User: The target is a DUF3368 domain-containing protein from a Chloroflexota bacterium.

Target sequence: MTVVISNTTPFVGLSITGNFESLKTLFGEIKIPEAVYQEMIVAGATRPGAAEMLHGITNGWIRVEAVHPSNTLITLKVDLDDGEAEAIALALQTKADLVLLDERKARAKAKALGLDITGTVGIILLAHRKGLDVDVASALARLKEQGFRISDQLYQRVLRDANTDQADE

Starting antibody Fv, numbered sequentially along each chain: VH: EVKLDETGGGLVQPGRPMKLSCVASGFHPISYRLNWVRQSPEKGLEWVAQISLDQGITETYYSDSVKGRFTISRDDSKSSVYLQMNNLRVEDMGIYYCTGGKQFIRYWGQGTSVTVSS VL: DVVMTQTPLSLPVSLGDQASISCRSSQSLDPLVTLMLFRWYLQKPGQSPKVLIYKISDRASGVPDRFSGSGSGTDFTLKISRVEAEDLGVYFCSQGLPHSITFGGGTKLEIK

Structure prediction before any mutation:
Amino acid sequence: MTVVISNTTPFVGLSITGNFESLKTLFGEIKIPEAVYQEMIVAGATRPGAAEMLHGITNGWIRVEAVHPSNTLITLKVDLDDGEAEAIALALQTKADLVLLDERKARAKAKALGLDITGTVGIILLAHRKGLDVDVASALARLKEQGFRISDQLYQRVLRDANTDQADE
Amino acid sequence: EVKLDETGGGLVQPGRPMKLSCVASGFHPISYRLNWVRQSPEKGLEWVAQISLDQGITETYYSDSVKGRFTISRDDSKSSVYLQMNNLRVEDMGIYYCTGGKQFIRYWGQGTSVTVSS
Amino acid sequence: DVVMTQTPLSLPVSLGDQASISCRSSQSLDPLVTLMLFRWYLQKPGQSPKVLIYKISDRASGVPDRFSGSGSGTDFTLKISRVEAEDLGVYFCSQGLPHSITFGGGTKLEIK
């Protein structure tokens, strides 16, 4: 069983691009820390992705997991918000195969700890490569429109990679 | 489940090139982090290079001893990683392993031998 | 760069003995990085290295509980409580950053 942990932002991003179901298709089960549940379901019930996340929790493919108190978690929270710190701590606790993170500091910390990561943009590209019905250019444009920070270099690189597999001629 | 199969080693003269291949199966596509590690009697185990993906973008890293001479690359359609070794030196001689997997370095191939001799 | 020094270089033992292998690093790294990336490997004759212990003390799948790892900072130890014939080979430690890994020089475990 592949263990995948996610922060909040990948759910928001996949929701606003209309690709939330790709998370289930690509990863099967996803675990989230309690801070992510609090942020999305308790505090943010009207934000993009909240309804879909609650549905995934109810259907059992999104699981809320406790993060054990530790000096590691305290150290991570110095530089990271609660959701990010708990996602990384949970990944260490569960020996996760993959962590879904979008924030630059959180991604850098996870990589330095030897964790394998991706983010919303990488998930969109993966879904496209797996033959799911994803318009990569439209999804990236929607993400930028909604305030997602995507570097110009990443944006262009992902568009080029998606176009090498194009079948729309 | 996870398999790493190295090929391409052999005898080569100093200053000449050689290309190693590693066929990797059973890896999760998006966490496709692989290394080349070499082993010689003189230096023991030595990390050489790494290739990974971050959001679909290839990232590569090299030890100082090979930087500028070696290039690591991947071809996902063939589940393969390559090590292009240019301007080979006697000190590059050894058994080259492809390594990677869950929890950083977990799996090793059986290795391919590189002999650098005139 | 971090230099990993293993002692002893050769360790002859009788079957059933306890064995202890030391690994020392030239400098301390971030404790969490060390925890996540520190490894012990075993290379049996004619084989490639295999992970024995990760995260300083976590046994890899199929590794018997007679193997234990410990340590922190710059000092790390692998212990074998009752050596068996299948334990023969060369033991390596490793540490470093994800893209700057260094290995110890190895400890050859030999049955007398």

All structures and effects on binding here are a prediction model's best guesses, not measurements.

In the first step, does heavy D54S reduce the binder's affinity for the target?

Reply: Yes, predicted affinity drops sharply. Heavy D54, in CDR-H2, rests against target K111 and forms a salt bridge with it. With serine, the complex has no reliable predicted arrangement, so there are no new contacts to read. Serine is small and polar but uncharged, which points to the lost charge pair as a likely cause.

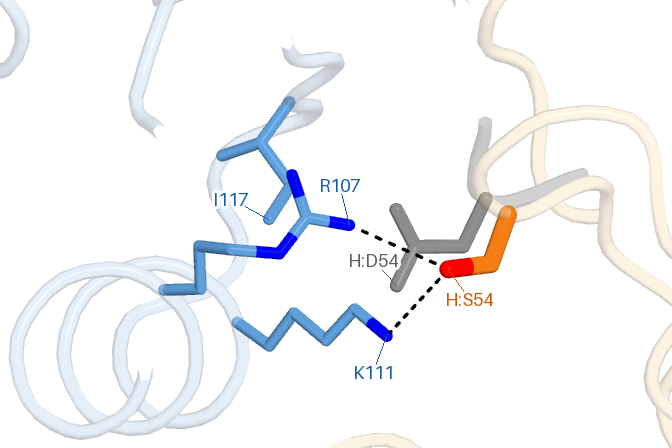
Heavy D54S, with the old side chain in gray, the new one in orange, and target R107, K111 and I117 in blue. Throughout, dashed lines are the polar contacts of just the one model drawn; the text follows the consensus of the predictions, so the two can differ.

User: Does heavy D54Y make the binder stickier?

Reply: No, it is predicted to be far less sticky. Tyrosine offers more surface than aspartate but cannot replace the salt bridge to target K111, and again the binder cannot be placed with confidence. Bulk seems to be no substitute for charge.

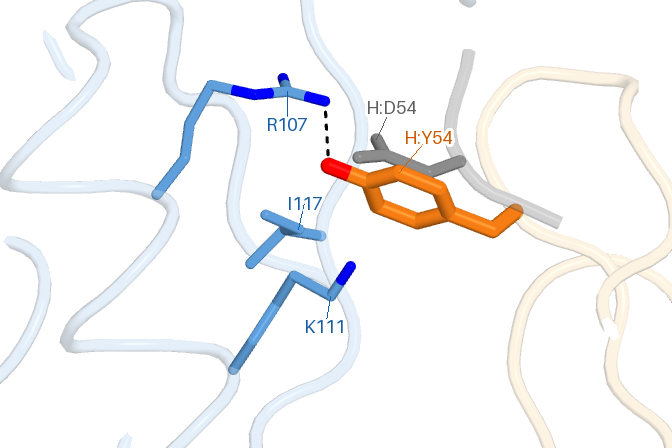
Heavy D54Y beside target R107, K111 and I117.

User: Is the binder worse after heavy Q55Y than the incumbent, which is still the starting design?

Reply: Yes, it is predicted to bind worse. Heavy Q55, in CDR-H2, lies against target G119 and G122 and hydrogen-bonds to the backbone of V121 and G122. Tyrosine instead hydrogen-bonds to target R107 and leans on R107 and L154, while heavy D54 loses its packing against target K111. The slim amide probably reaches backbone groups that a ring cannot.

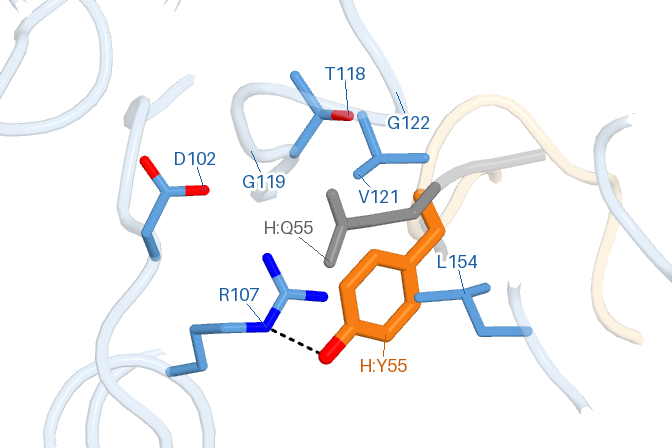
Heavy Q55Y among target residues including R107, G119, V121, G122 and L154.

User: Does heavy Q55S + heavy T58E lower affinity?

Reply: Yes, computed affinity decreases. Serine only grazes the target around V121 and G122, apparently too short to keep glutamine's hydrogen bonds. Heavy position 58, also in CDR-H2, has no lasting contact as either residue. That makes heavy Q55S the likelier cause, though neither substitution is tested alone.

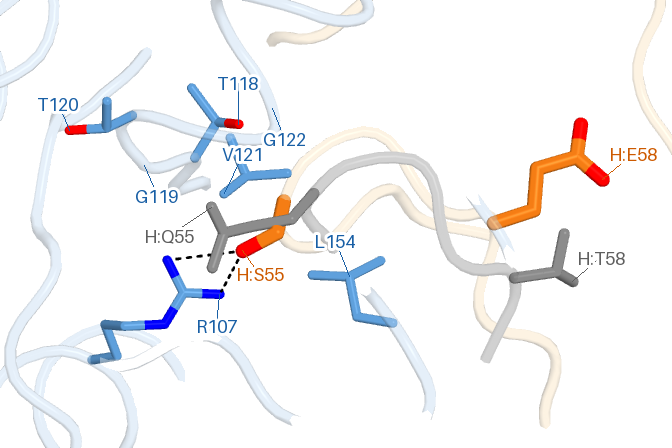
Heavy Q55S + heavy T58E with target residues including R107, T118, V121 and G122.

User: Is the binder stickier with heavy D54L?

Reply: No, it is modelled as much less sticky, with no dependable pose. Leucine is close to aspartate in shape but cannot pair with the charge of target K111. Small, aromatic and aliphatic replacements all fare badly, suggesting that the carboxylate is what matters.

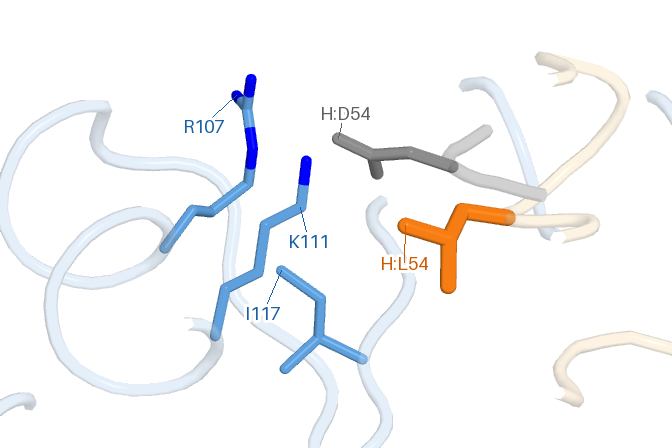
Heavy D54L laid onto the earlier design's pose, with target R107, K111 and I117.

User: Does heavy E59Y give a worse binder than the incumbent?

Reply: No, it is predicted to bind better, and the substitution is carried forward. Heavy E59, in CDR-H2, forms a salt bridge with target K111, whereas tyrosine makes no persistent contact. Heavy K102 also stops packing against target D97. These losses do not explain the gain, but they suggest that salt bridges to the same lysine differ in value.

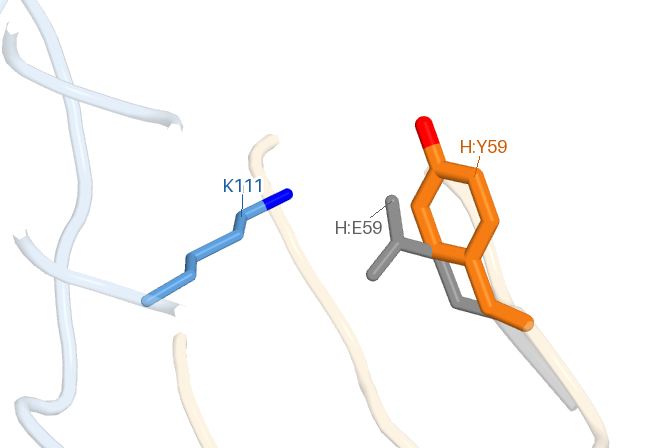
Heavy E59Y with target K111.

User: Does heavy R33A reduce the new incumbent's affinity?

Reply: No, predicted affinity seems steady, and the incumbent keeps its arginine. Heavy R33, in CDR-H1, hydrogen-bonds to the backbone of target K111 and L115, while alanine merely brushes target D116. Meanwhile heavy I30 gains contact with target L98, and heavy K102 with target D97, which may offset the loss.

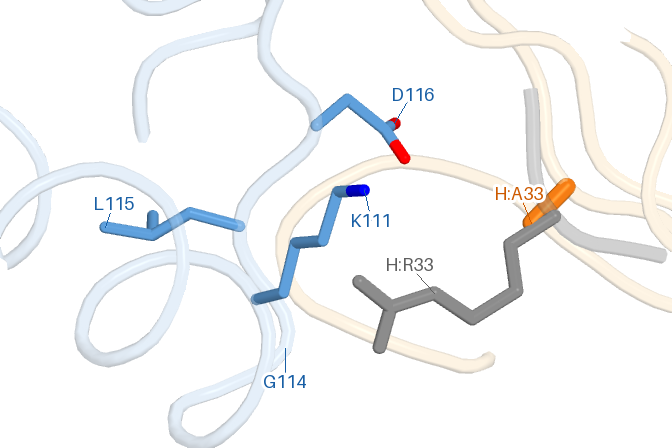
Heavy R33A near target K111, G114, L115 and D116.

User: Does heavy H28K make the binder stickier?

Reply: No, it is expected to be far less sticky. Heavy H28, in CDR-H1, sits against target L98, and with lysine no trustworthy pose emerges. A compact, mostly neutral ring plausibly suits that hydrophobic neighbor better than a flexible, charged chain does.

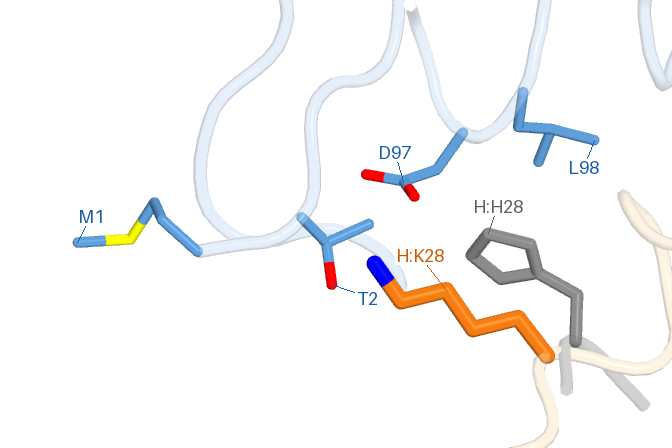
Heavy H28K laid onto the earlier design's pose, with target M1, T2, D97 and L98.

User: Is the binder worse than the incumbent after light L32D?

Reply: Yes, predicted binding is far worse. Light L32, in CDR-L1, nestles against target T72, L76 and L113, a largely nonpolar patch. The aspartate variant cannot be confidently positioned. The substitution probably both removes hydrophobic packing and demands that a charge shed its water with no partner to compensate.

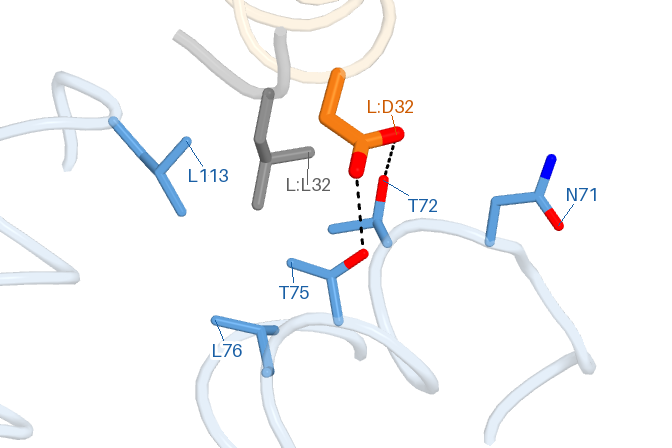
Light L32D with target N71, T72, T75, L76 and L113.

User: Does heavy F104H cost affinity?

Reply: No, computed affinity is about level, and the incumbent stays. Heavy F104, in CDR-H3, rests on target G114, and their backbones share a hydrogen bond. Histidine gives up the packing but keeps the bond, and heavy K102 gains a hydrogen bond to the backbone of target K95. A main-chain interaction can survive a change of side chain, which may explain the tolerance.

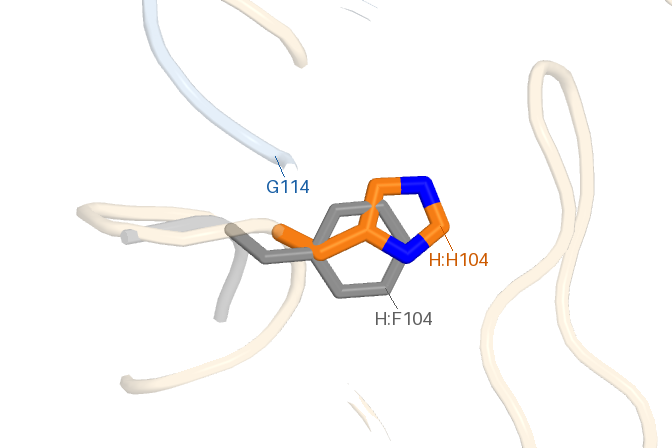
Heavy F104H beside target G114.

User: Does heavy S52D make the binder stickier?

Reply: Yes, it is predicted to be stickier and becomes the incumbent, with heavy E59Y retained. Heavy S52, in CDR-H2, has no stable contact with the target. Aspartate forms a salt bridge with target K111, and heavy R33 now packs against that lysine too. An acid seems better placed here than at heavy position 59.

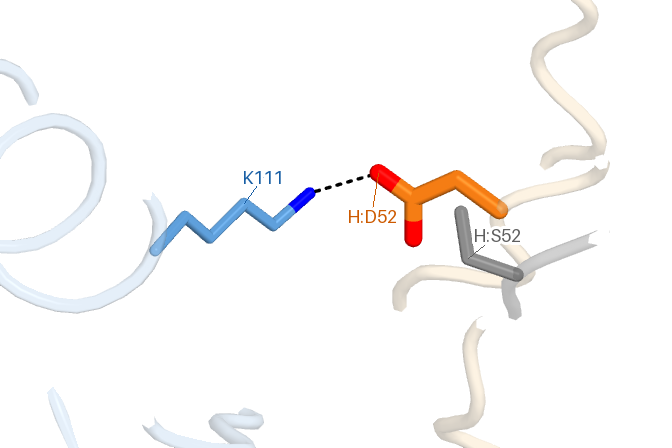
Heavy S52D with target K111.

User: Does heavy Q103R leave the binder worse than this incumbent?

Reply: Yes, it is modelled as binding worse. Heavy Q103, in CDR-H3, only skims target K95, G114 and D116. Arginine lies against target K95, and heavy Q55 gains contact with target R107. Although contact increases, bringing a positive side chain up to a lysine may cost more than the packing returns.

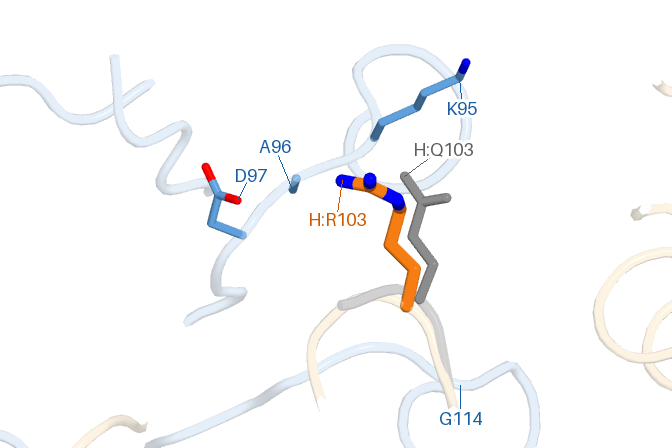
Heavy Q103R near target K95, A96, D97 and G114.

User: Does heavy I57P reduce affinity?

Reply: Yes, predicted affinity falls steeply. Heavy I57, in CDR-H2, covers Q153, L154 and R157 on a target helix, whereas proline hardly reaches L154. The lost packing is a likely cause, and proline's constrained backbone may also distort the loop.

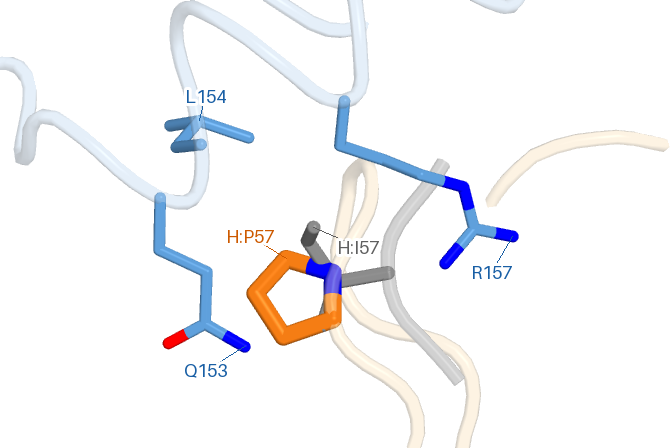
Heavy I57P with target Q153, L154 and R157.

User: Is the binder stickier after heavy G101V + light M36Q?

Reply: Yes, it is computed to be stickier, and both substitutions join the incumbent. Heavy position 101, in CDR-H3, just grazes target D116 before and after, and light position 36, in CDR-L1, stays against target L92. The gains lie elsewhere: heavy Q55 adds packing with target T118 and L154, and heavy Q103 hydrogen-bonds to the backbone of target K95. The loops may settle into a closer fit, but this step cannot show which substitution is responsible.

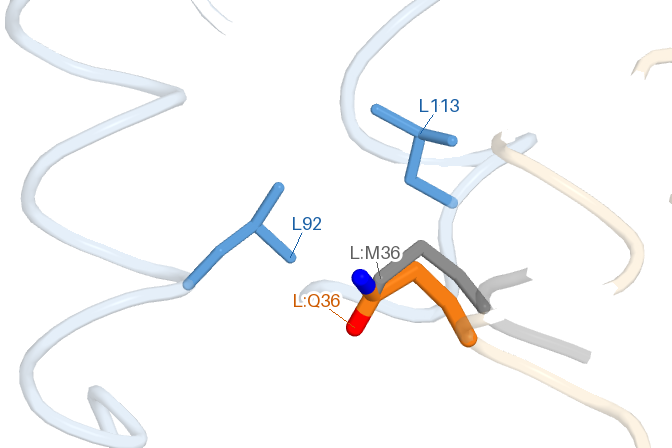
Light M36Q beside target L92 and L113.

User: Is the binder worse than the incumbent after light L37F?

Reply: Yes, it is predicted to bind far worse. Light L37, in CDR-L1, makes only glancing contact with target A112, L113 and G114, and phenylalanine presses against them. Heavy I30 gains contact with target L98, and heavy Q55 with target R107. However, packing is lost between heavy H28 and target L98, heavy D54 and target K111, and heavy Q55 and target T118. The larger ring may act as a wedge that shifts the heavy chain's fit.

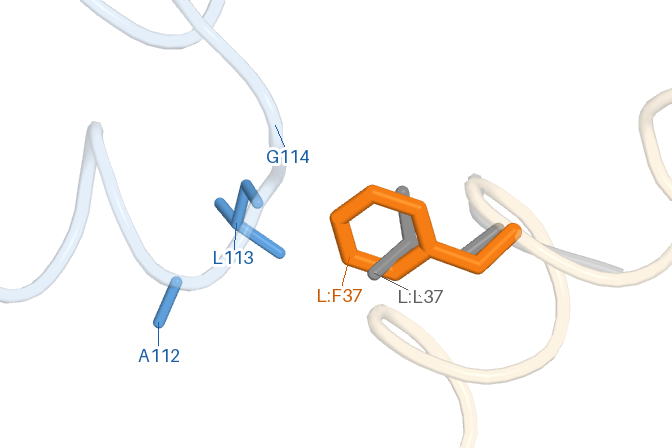
Light L37F with target A112, L113 and G114.

User: Which design is best overall?

Reply: The one carrying heavy S52D + heavy E59Y + heavy G101V + light M36Q. It is predicted to bind far better than the start, with a confidently modelled interface.

Final sequence: VH: EVKLDETGGGLVQPGRPMKLSCVASGFHPISYRLNWVRQSPEKGLEWVAQIDLDQGITYTYYSDSVKGRFTISRDDSKSSVYLQMNNLRVEDMGIYYCTGVKQFIRYWGQGTSVTVSS VL: DVVMTQTPLSLPVSLGDQASISCRSSQSLDPLVTLQLFRWYLQKPGQSPKVLIYKISDRASGVPDRFSGSGSGTDFTLKISRVEAEDLGVYFCSQGLPHSITFGGGTKLEIK

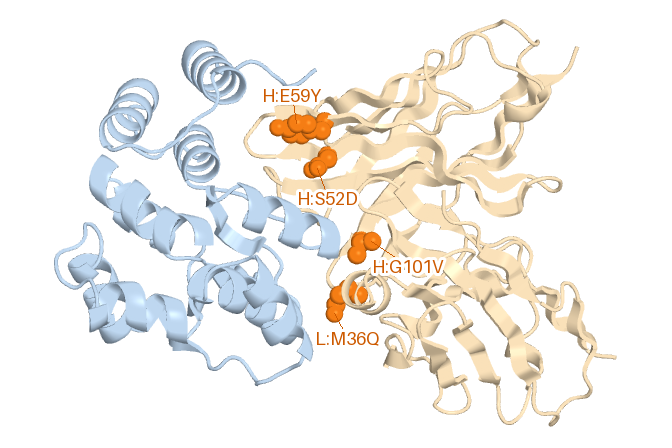
The whole final complex, with the target in pale blue, the binder in pale orange, and side chains that differ from the start as orange spheres.

User: What does this target want from a binder?

Reply: The predictions favor short acidic side chains at heavy 52 and 54. Both pair with target K111, and in the final design heavy D54 also pairs with target R107. They favor glutamine at heavy 55, to hydrogen-bond with the target backbone at G119, V121 and G122. Around this polar center, they favor well-fitted packing: hydrophobic heavy I57 on the target helix around L154, the ring of heavy H28 on target L98, and hydrophobic light L32 on target T72, L76 and L113.

Tyrosine is preferred to glutamate at heavy 59, and heavy V101 and light Q36 are favored as a pair, though their own contacts do not show why. Heavy 33 tolerates alanine, and heavy 104 histidine.

The predictions argue against removing the charge at heavy 54, replacing the amide at heavy 55, or putting lysine at heavy 28, aspartate at light 32 or proline at heavy 57. They also disfavor arginine at heavy 103 and phenylalanine at light 37, where more local contact comes with weaker predicted binding.